Biochemist: The target is 30S ribosomal protein S15 from unclassified Candidatus Naiadarchaeales.

Target: MISARKPKAKKEKKSIELTLSQKEAEDAIIELGRSGIAAEKIGQILKDEHGVQSVQELTGKKISKILSENGASPKLPADMDSLMKSALAIKKHLIKHKSDTAARYGLLLTESKIRKLSRYYRRSRVLPPDWKYESEVQV

Starting minibinder: GGPWKTFIATKSDEEILEELEKMLDDGIYEVEYLGPDPKDENYGKRFTMTRTMIKAFFPRALKLLEEEYGEDEKIEIRIRRLDQ

Modelled complex:
Amino acid sequence: MISARKPKAKKEKKSIELTLSQKEAEDAIIELGRSGIAAEKIGQILKDEHGVQSVQELTGKKISKILSENGASPKLPADMDSLMKSALAIKKHLIKHKSDTAARYGLLLTESKIRKLSRYYRRSRVLPPDWKYESEVQV
Amino acid sequence: GGPWKTFIATKSDEEILEELEKMLDDGIYEVEYLGPDPKDENYGKRFTMTRTMIKAFFPRALKLLEEEYGEDEKIEIRIRRLDQ
Repeated sequence: MISARKPKAKKEKKSIELTLSQKEAEDAIIELGRSGIAAEKIGQILKDEHGVQSVQELTGKKISKILSENGASPKLPADMDSLMKSALAIKKHLIKHKSDTAARYGLLLTESKIRKLSRYYRRSRVLPPDWKYESEVQV
Repeated sequence: GGPWKTFIATKSDEEILEELEKMLDDGIYEVEYLGPDPKDENYGKRFTMTRTMIKAFFPRALKLLEEEYGEDEKIEIRIRRLDQ
């Protein structure tokens, strides 16, 4: 009796559903951001692995806005934050006191420490690999 | 990354969801899907997932197994921690 061998595979078998809803995408972005992953990388993961071509189209917001609204934006490590604040203070002092050679030397040392520490944190993935030290004040 | 942990489920395996809940902490994981059909376009793919995404993913995989596959078929899902 040939009917006992009906193939179950006559219809196409379904693949697992990978589509993310709006809420699932927002929650994933928040969780990825809290683990320290940069917004650009988060978008790449969602696009390449989970089929989200446009987070803005799905959620109505850019990834960076979702992260900032939920407090999940990357924060600087405390030692880097302190060094960058010190460098800024020295730069503001040098605007007023352009001939202060001791302060210029201190700035050089402080910025050297910032760059060295940023390389360490980028290698250890505490900071994004494309993070750059950029100053808002030039001297 | 952390060590791989393998979850193998059959059609009626409700205990695997309890094991998953016990195991998962907040974190970032790599998930490898080894579903019952090697011809599935997602077979052998690896996904970056949060705890929340895994908790949504496993029930979808079990539902697929229950609805589309026979009693003798299994899914295998491998999970490891990435953010250690």

Structural biologist: Every structure and binding effect here is a computational prediction, not a measurement.

Biochemist: What does F57→I do to recognition of the target?

Structural biologist: F57, in the binder's second helix, packs against target I16 and L18. Predicted recognition looks essentially the same. The binder shifts and isoleucine meets target L20 instead, perhaps trading one hydrophobic contact for another. We keep the starting design.

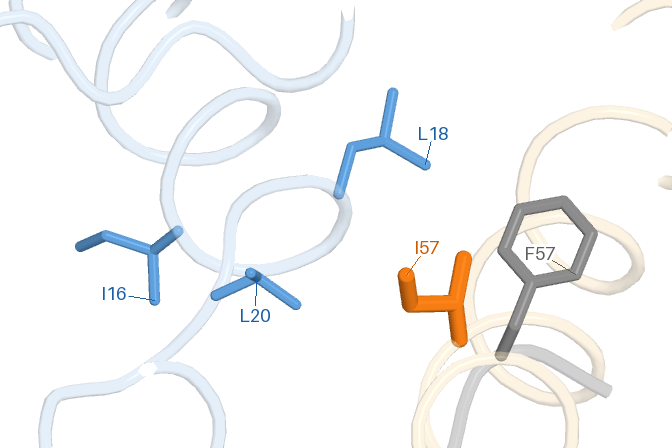
F57→I with target I16, L18 and L20; in close-ups, old side chains are gray, new ones orange and target residues blue. Each close-up shows one of several predicted models, with close polar atoms joined by dashes; the discussion ignores those that don't recur across predictions.

Biochemist: How's binding affected by D37→V?

Structural biologist: Loop residue D37 grazes target K13. Predicted binding falls. Valine finds no lasting contact, and binder D40 loses its hydrogen bond to target S15, so the loop may be unsettled.

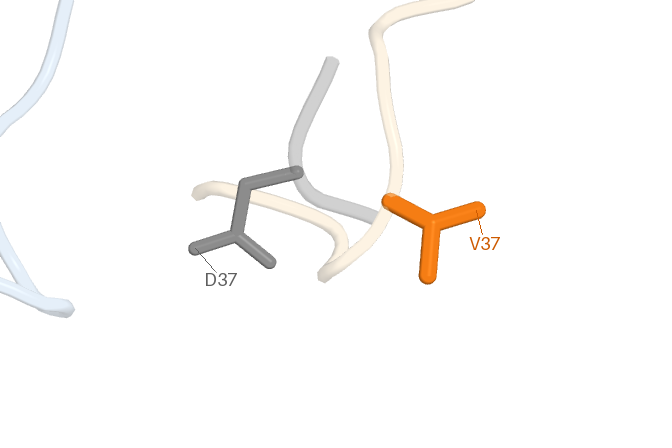
D37→V, with the old binder overlaid on the new pose and no target residue near enough to draw.

Biochemist: Should I order T52→Y with E68→Y?

Structural biologist: Both sit in the second helix: T52 hydrogen-bonds to target E31, and E68 rests against target K14. No, predicted binding drops. The tyrosines keep those neighbors, but the hydrogen bond disappears. That may be the cost, though neither edit is isolated.

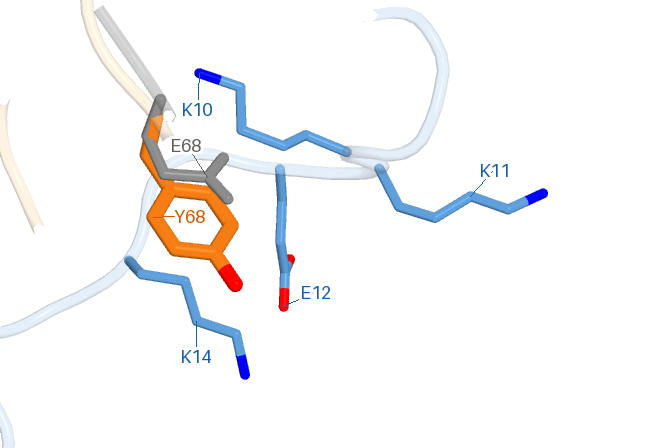
E68→Y with target K10, K11, E12 and K14.

Biochemist: What happens to recognition with F47→M and E73→F?

Structural biologist: F47, on the third strand, contacts target L18, E49 and H50; loop residue E73 brushes target K13. Predicted recognition suffers. Methionine only skims E49 and H50, and F73 has no stable partner. The binder shifts and loses packing on target I16, with either edit possibly responsible.

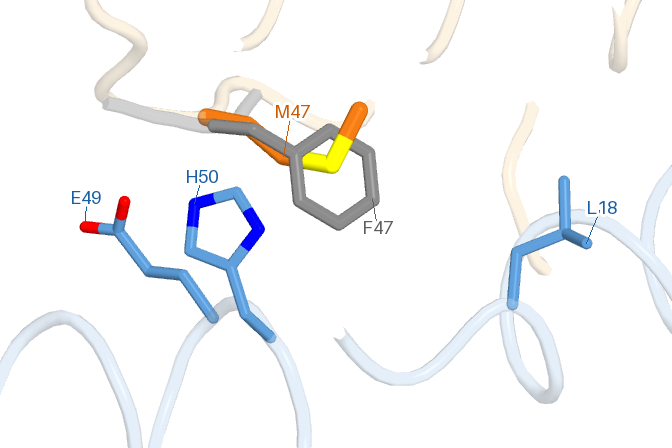
F47→M with target L18, E49 and H50.

Biochemist: And how does F47→K affect binding?

Structural biologist: It replaces that same ring beside target L18, E49 and H50. Predicted binding improves, making this the running best. Lysine packs against H50, and binder T52 gains contact with target D27. A positive charge plausibly suits the acidic E49 nearby, although no salt bridge appears.

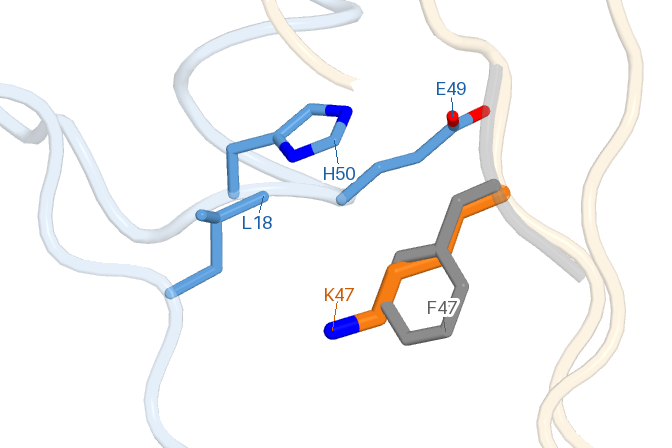
F47→K with target L18, E49 and H50.

Biochemist: Is F57→L better or worse than the running best?

Structural biologist: F57 still lies against target I16 and L18. Neither; predicted binding is about the same, so F57 stays. In a shifted pose, leucine touches target L18 and L20 while binder L65 picks up I16. This patch seems to tolerate different hydrophobic shapes.

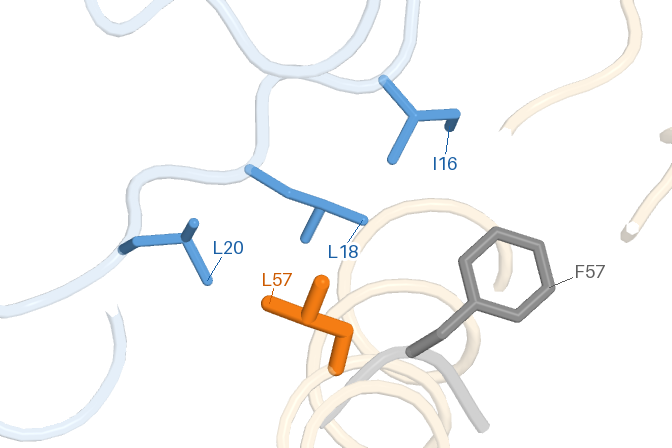
F57→L with target I16, L18 and L20.

Biochemist: Does D40→E alter recognition?

Structural biologist: Loop residue D40 packs against target S15 and hydrogen-bonds to the backbone of target I16. Predicted recognition is essentially unchanged. Glutamate preserves both contacts, suggesting that a longer acid also fits. We keep D40.

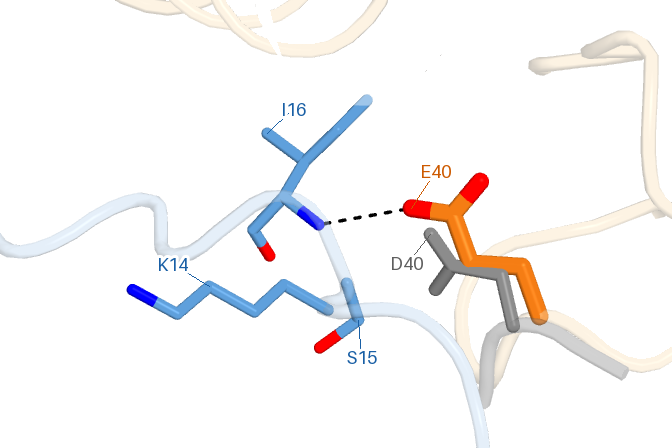
D40→E with target K14, S15 and I16.

Biochemist: How about E41→D with A56→E?

Structural biologist: Loop residue E41 lightly touches target S15, and helical A56 grazes target E24. The predicted effect is negative. D41 makes a backbone hydrogen bond with S15, but E56 brings like charge close to E24. Repulsion is plausible, though the edits come together.

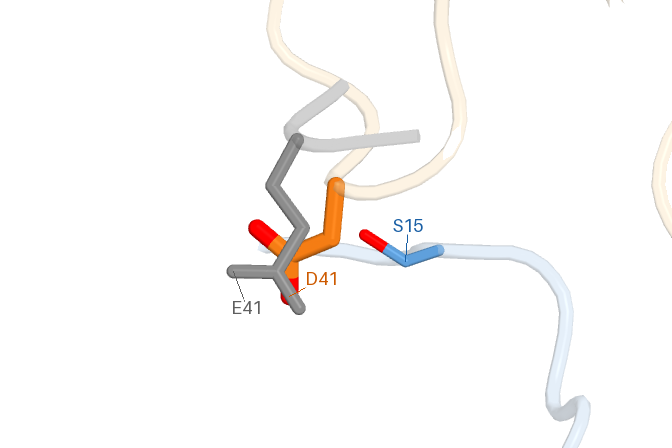
E41→D with target S15.

Biochemist: Would T50→Y be worth ordering?

Structural biologist: T50, on the third strand, nestles against target A28, E31 and L32 and hydrogen-bonds to E31. No, predicted binding drops sharply. The candidate has no reliable placement on the target, so I can't assign new contacts. Tyrosine is probably too bulky against that helix.

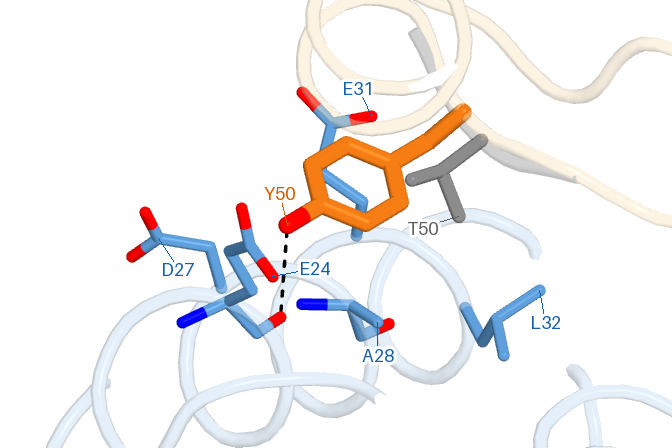
T50→Y with target E24, D27, A28, E31 and L32.

Biochemist: How does recognition respond to I28→G with R60→M?

Structural biologist: I28, on the second strand, packs against target L32 and S35. Helical R60 forms a salt bridge with target E24 and hydrogen-bonds to target T19's backbone. Predicted recognition suffers badly. Glycine makes just a backbone hydrogen bond to S35, methionine meets target I16 and L18, and the binder shifts, losing hydrogen bonds to target E31 and E49. Either lost packing or lost polar anchoring could contribute.

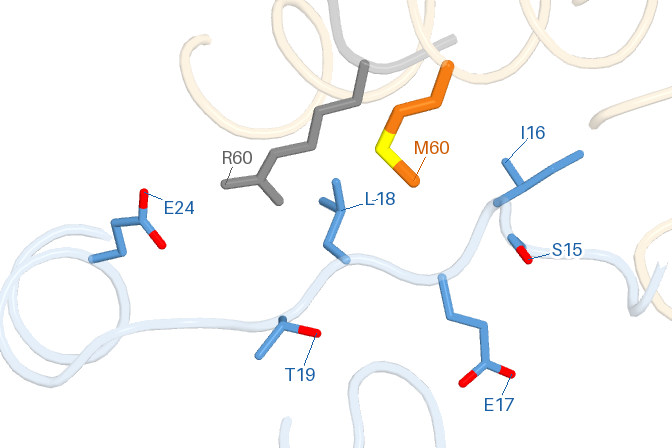
R60→M with target S15, I16, E17, L18, T19 and E24.

Biochemist: How's binding affected by I54→V with R60→Q?

Structural biologist: I54, in the second helix, makes no lasting target contact; R60 holds target E24 and T19. Positively, by prediction, and both edits enter the running best. V54 stays off the interface, while glutamine keeps the T19 hydrogen bond without the salt bridge. Binder M49 and M53 gain packing on target L18, which may explain the pair's benefit.

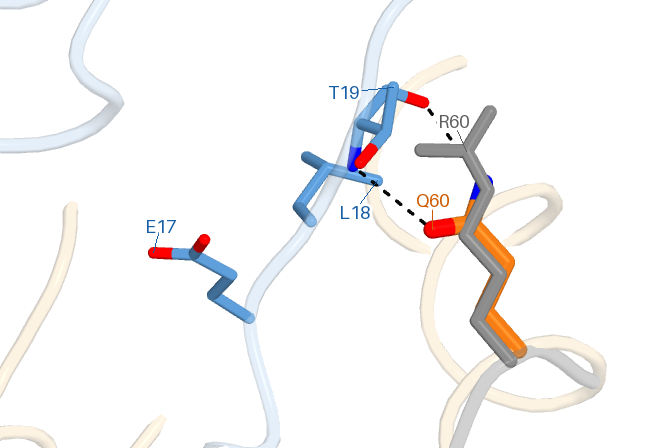
R60→Q with target E17, L18 and T19, the old binder overlaid on the new pose.

Biochemist: Would you order P59→A with L64→F?

Structural biologist: Both are in the second helix, where P59 has no regular target partner and L64 contacts target K14 and I16. No, predicted binding is far worse. A59 remains unengaged and F64 adds target S15, but binder T52 loses packing on target E24 and D27. Replacing proline might reshape the helix, though that's uncertain.

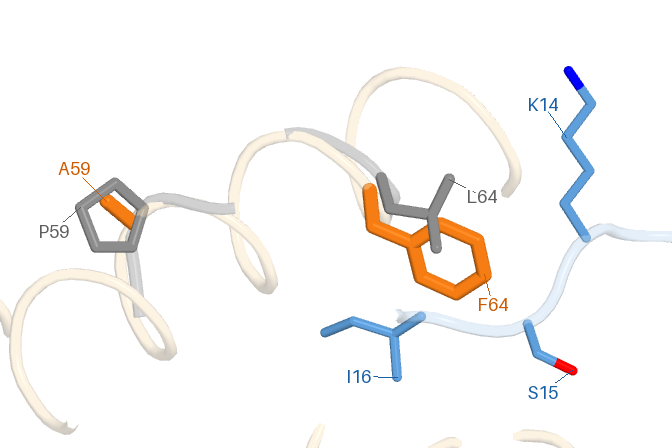
L64→F and P59→A with target K14, S15 and I16.

Biochemist: What about recognition with L64→F and G70→D?

Structural biologist: L64 again starts against target K14 and I16, and loop residue G70 has no persistent contact. Predicted recognition improves, and both edits join the running best. F64 spans target K14, S15 and I16, and binder E41 gains a backbone hydrogen bond with S15; D70 stays unengaged. The ring may cover this loop well, but its opposite outcomes show that the accompanying edit matters.

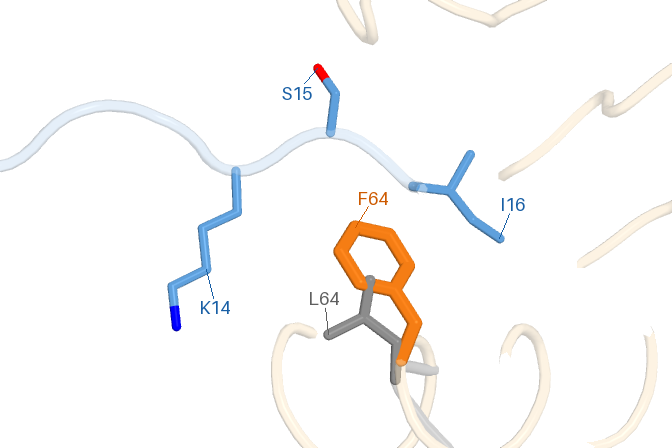
L64→F with target K14, S15 and I16.

Biochemist: How's binding affected by D40→N?

Structural biologist: D40 now hydrogen-bonds to both target S15 and the I16 backbone. Negatively, in the prediction. Asparagine bonds to target K14's backbone instead, and binder E41 loses its S15 bond. Since glutamate was tolerated earlier, the carboxylate seems to matter more than length.

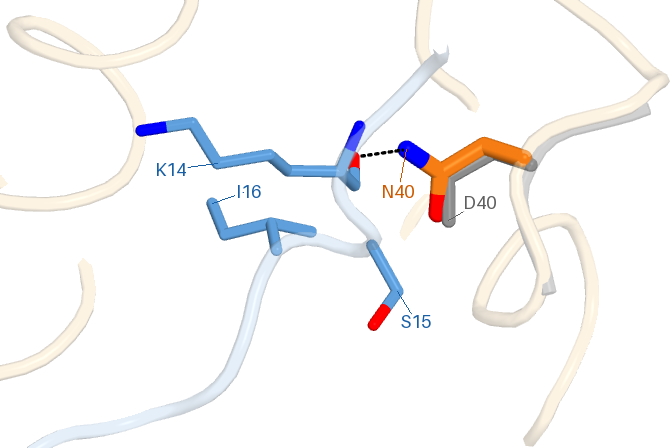
D40→N with target K14, S15 and I16, the old binder overlaid on the new pose.

Biochemist: Does D40→Q with R51→W bind better or worse?

Structural biologist: D40 holds target S15 and I16, while R51, in the second helix, brushes target E31. Much worse, by prediction. Glutamine touches S15 but loses both hydrogen bonds; W51 makes a backbone hydrogen bond with E31. That fits a preference for an acid at 40, though tryptophan may share responsibility.

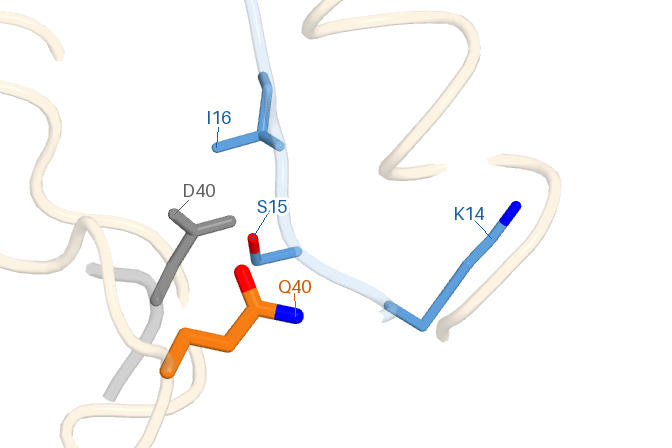
D40→Q with target K14, S15 and I16.

Biochemist: What do D40→N and T52→W together do to recognition?

Structural biologist: D40 has those same bonds; T52 packs against target E24 and D27 and hydrogen-bonds to target E31. Predicted recognition suffers greatly. N40 again switches to target K14, tryptophan lies against target L20 and E24, and both binder 50 and 52 lose their E31 bonds. The drop exceeds that for D40→N alone, suggesting tryptophan adds harm.

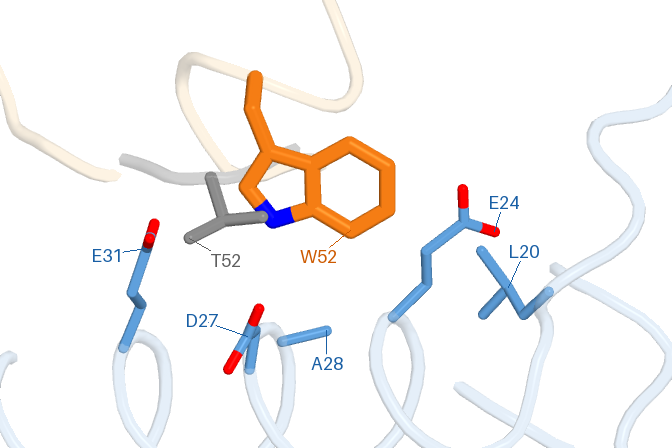
T52→W with target L20, E24, D27, A28 and E31.

Biochemist: How does binding fare with R51→H and F57→I?

Structural biologist: R51 skims target E31, and F57 covers target I16 and L18. Predicted binding falls steeply. Histidine still skims E31, isoleucine contacts L18 and target L20, and binder M53 loses L18. F57→I was neutral earlier, so removing arginine near an acid, or the changed background, may matter. The contacts don't settle it.

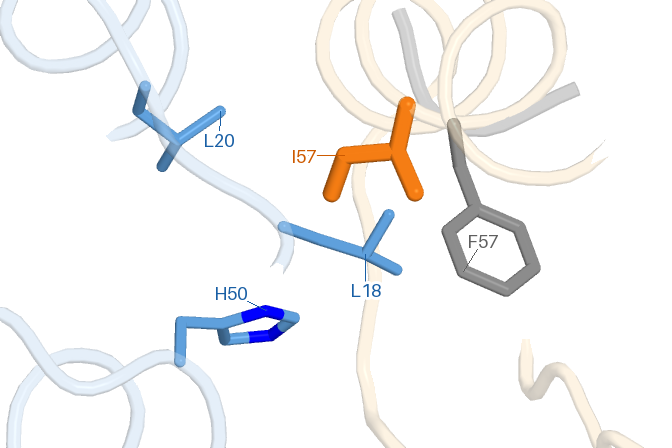
F57→I with target L18, L20 and H50, the old binder overlaid on the new pose.

Biochemist: Which design comes out best overall?

Structural biologist: The one carrying F47→K, I54→V, R60→Q, L64→F and G70→D. It has a confidently modelled interface and is predicted to bind far better than the start.

Final sequence: GGPWKTFIATKSDEEILEELEKMLDDGIYEVEYLGPDPKDENYGKRKTMTRTMVKAFFPQALKFLEEEYDEDEKIEIRIRRLDQ

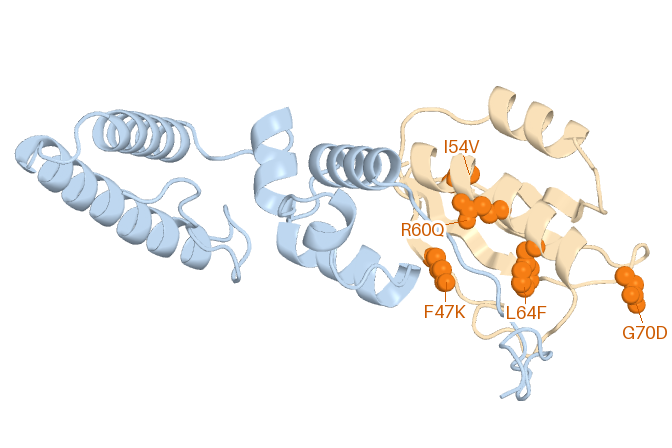
The final complex, with the target pale blue, the binder pale orange and side chains that differ from the start as orange spheres.

Biochemist: So what does this target want from a binder?

Structural biologist: Against the target's helices, the predictions favor small hydroxyl side chains at binder 50 and 52, bonding to target E31, and lysine at 47 beside target E49 and H50. Binder T48 also hydrogen-bonds to those two, and I28 packs against target L32, though neither is varied alone.

Along the target's loop, they favor an acid at binder 40 for target S15 and I16, and hydrophobic side chains at 53, 57 and 64 covering target I16, L18 and L20. Glutamine at 60 retains the bond to target T19, but it and F64 improve predictions only in pairs with other edits.

They disfavor bulky aromatics at 50 and 52, neutral amides at 40 and valine at 37. With less certainty, because the edits are paired, they argue against an acid at 56 facing target E24, glycine at 28, and replacing R51 or P59.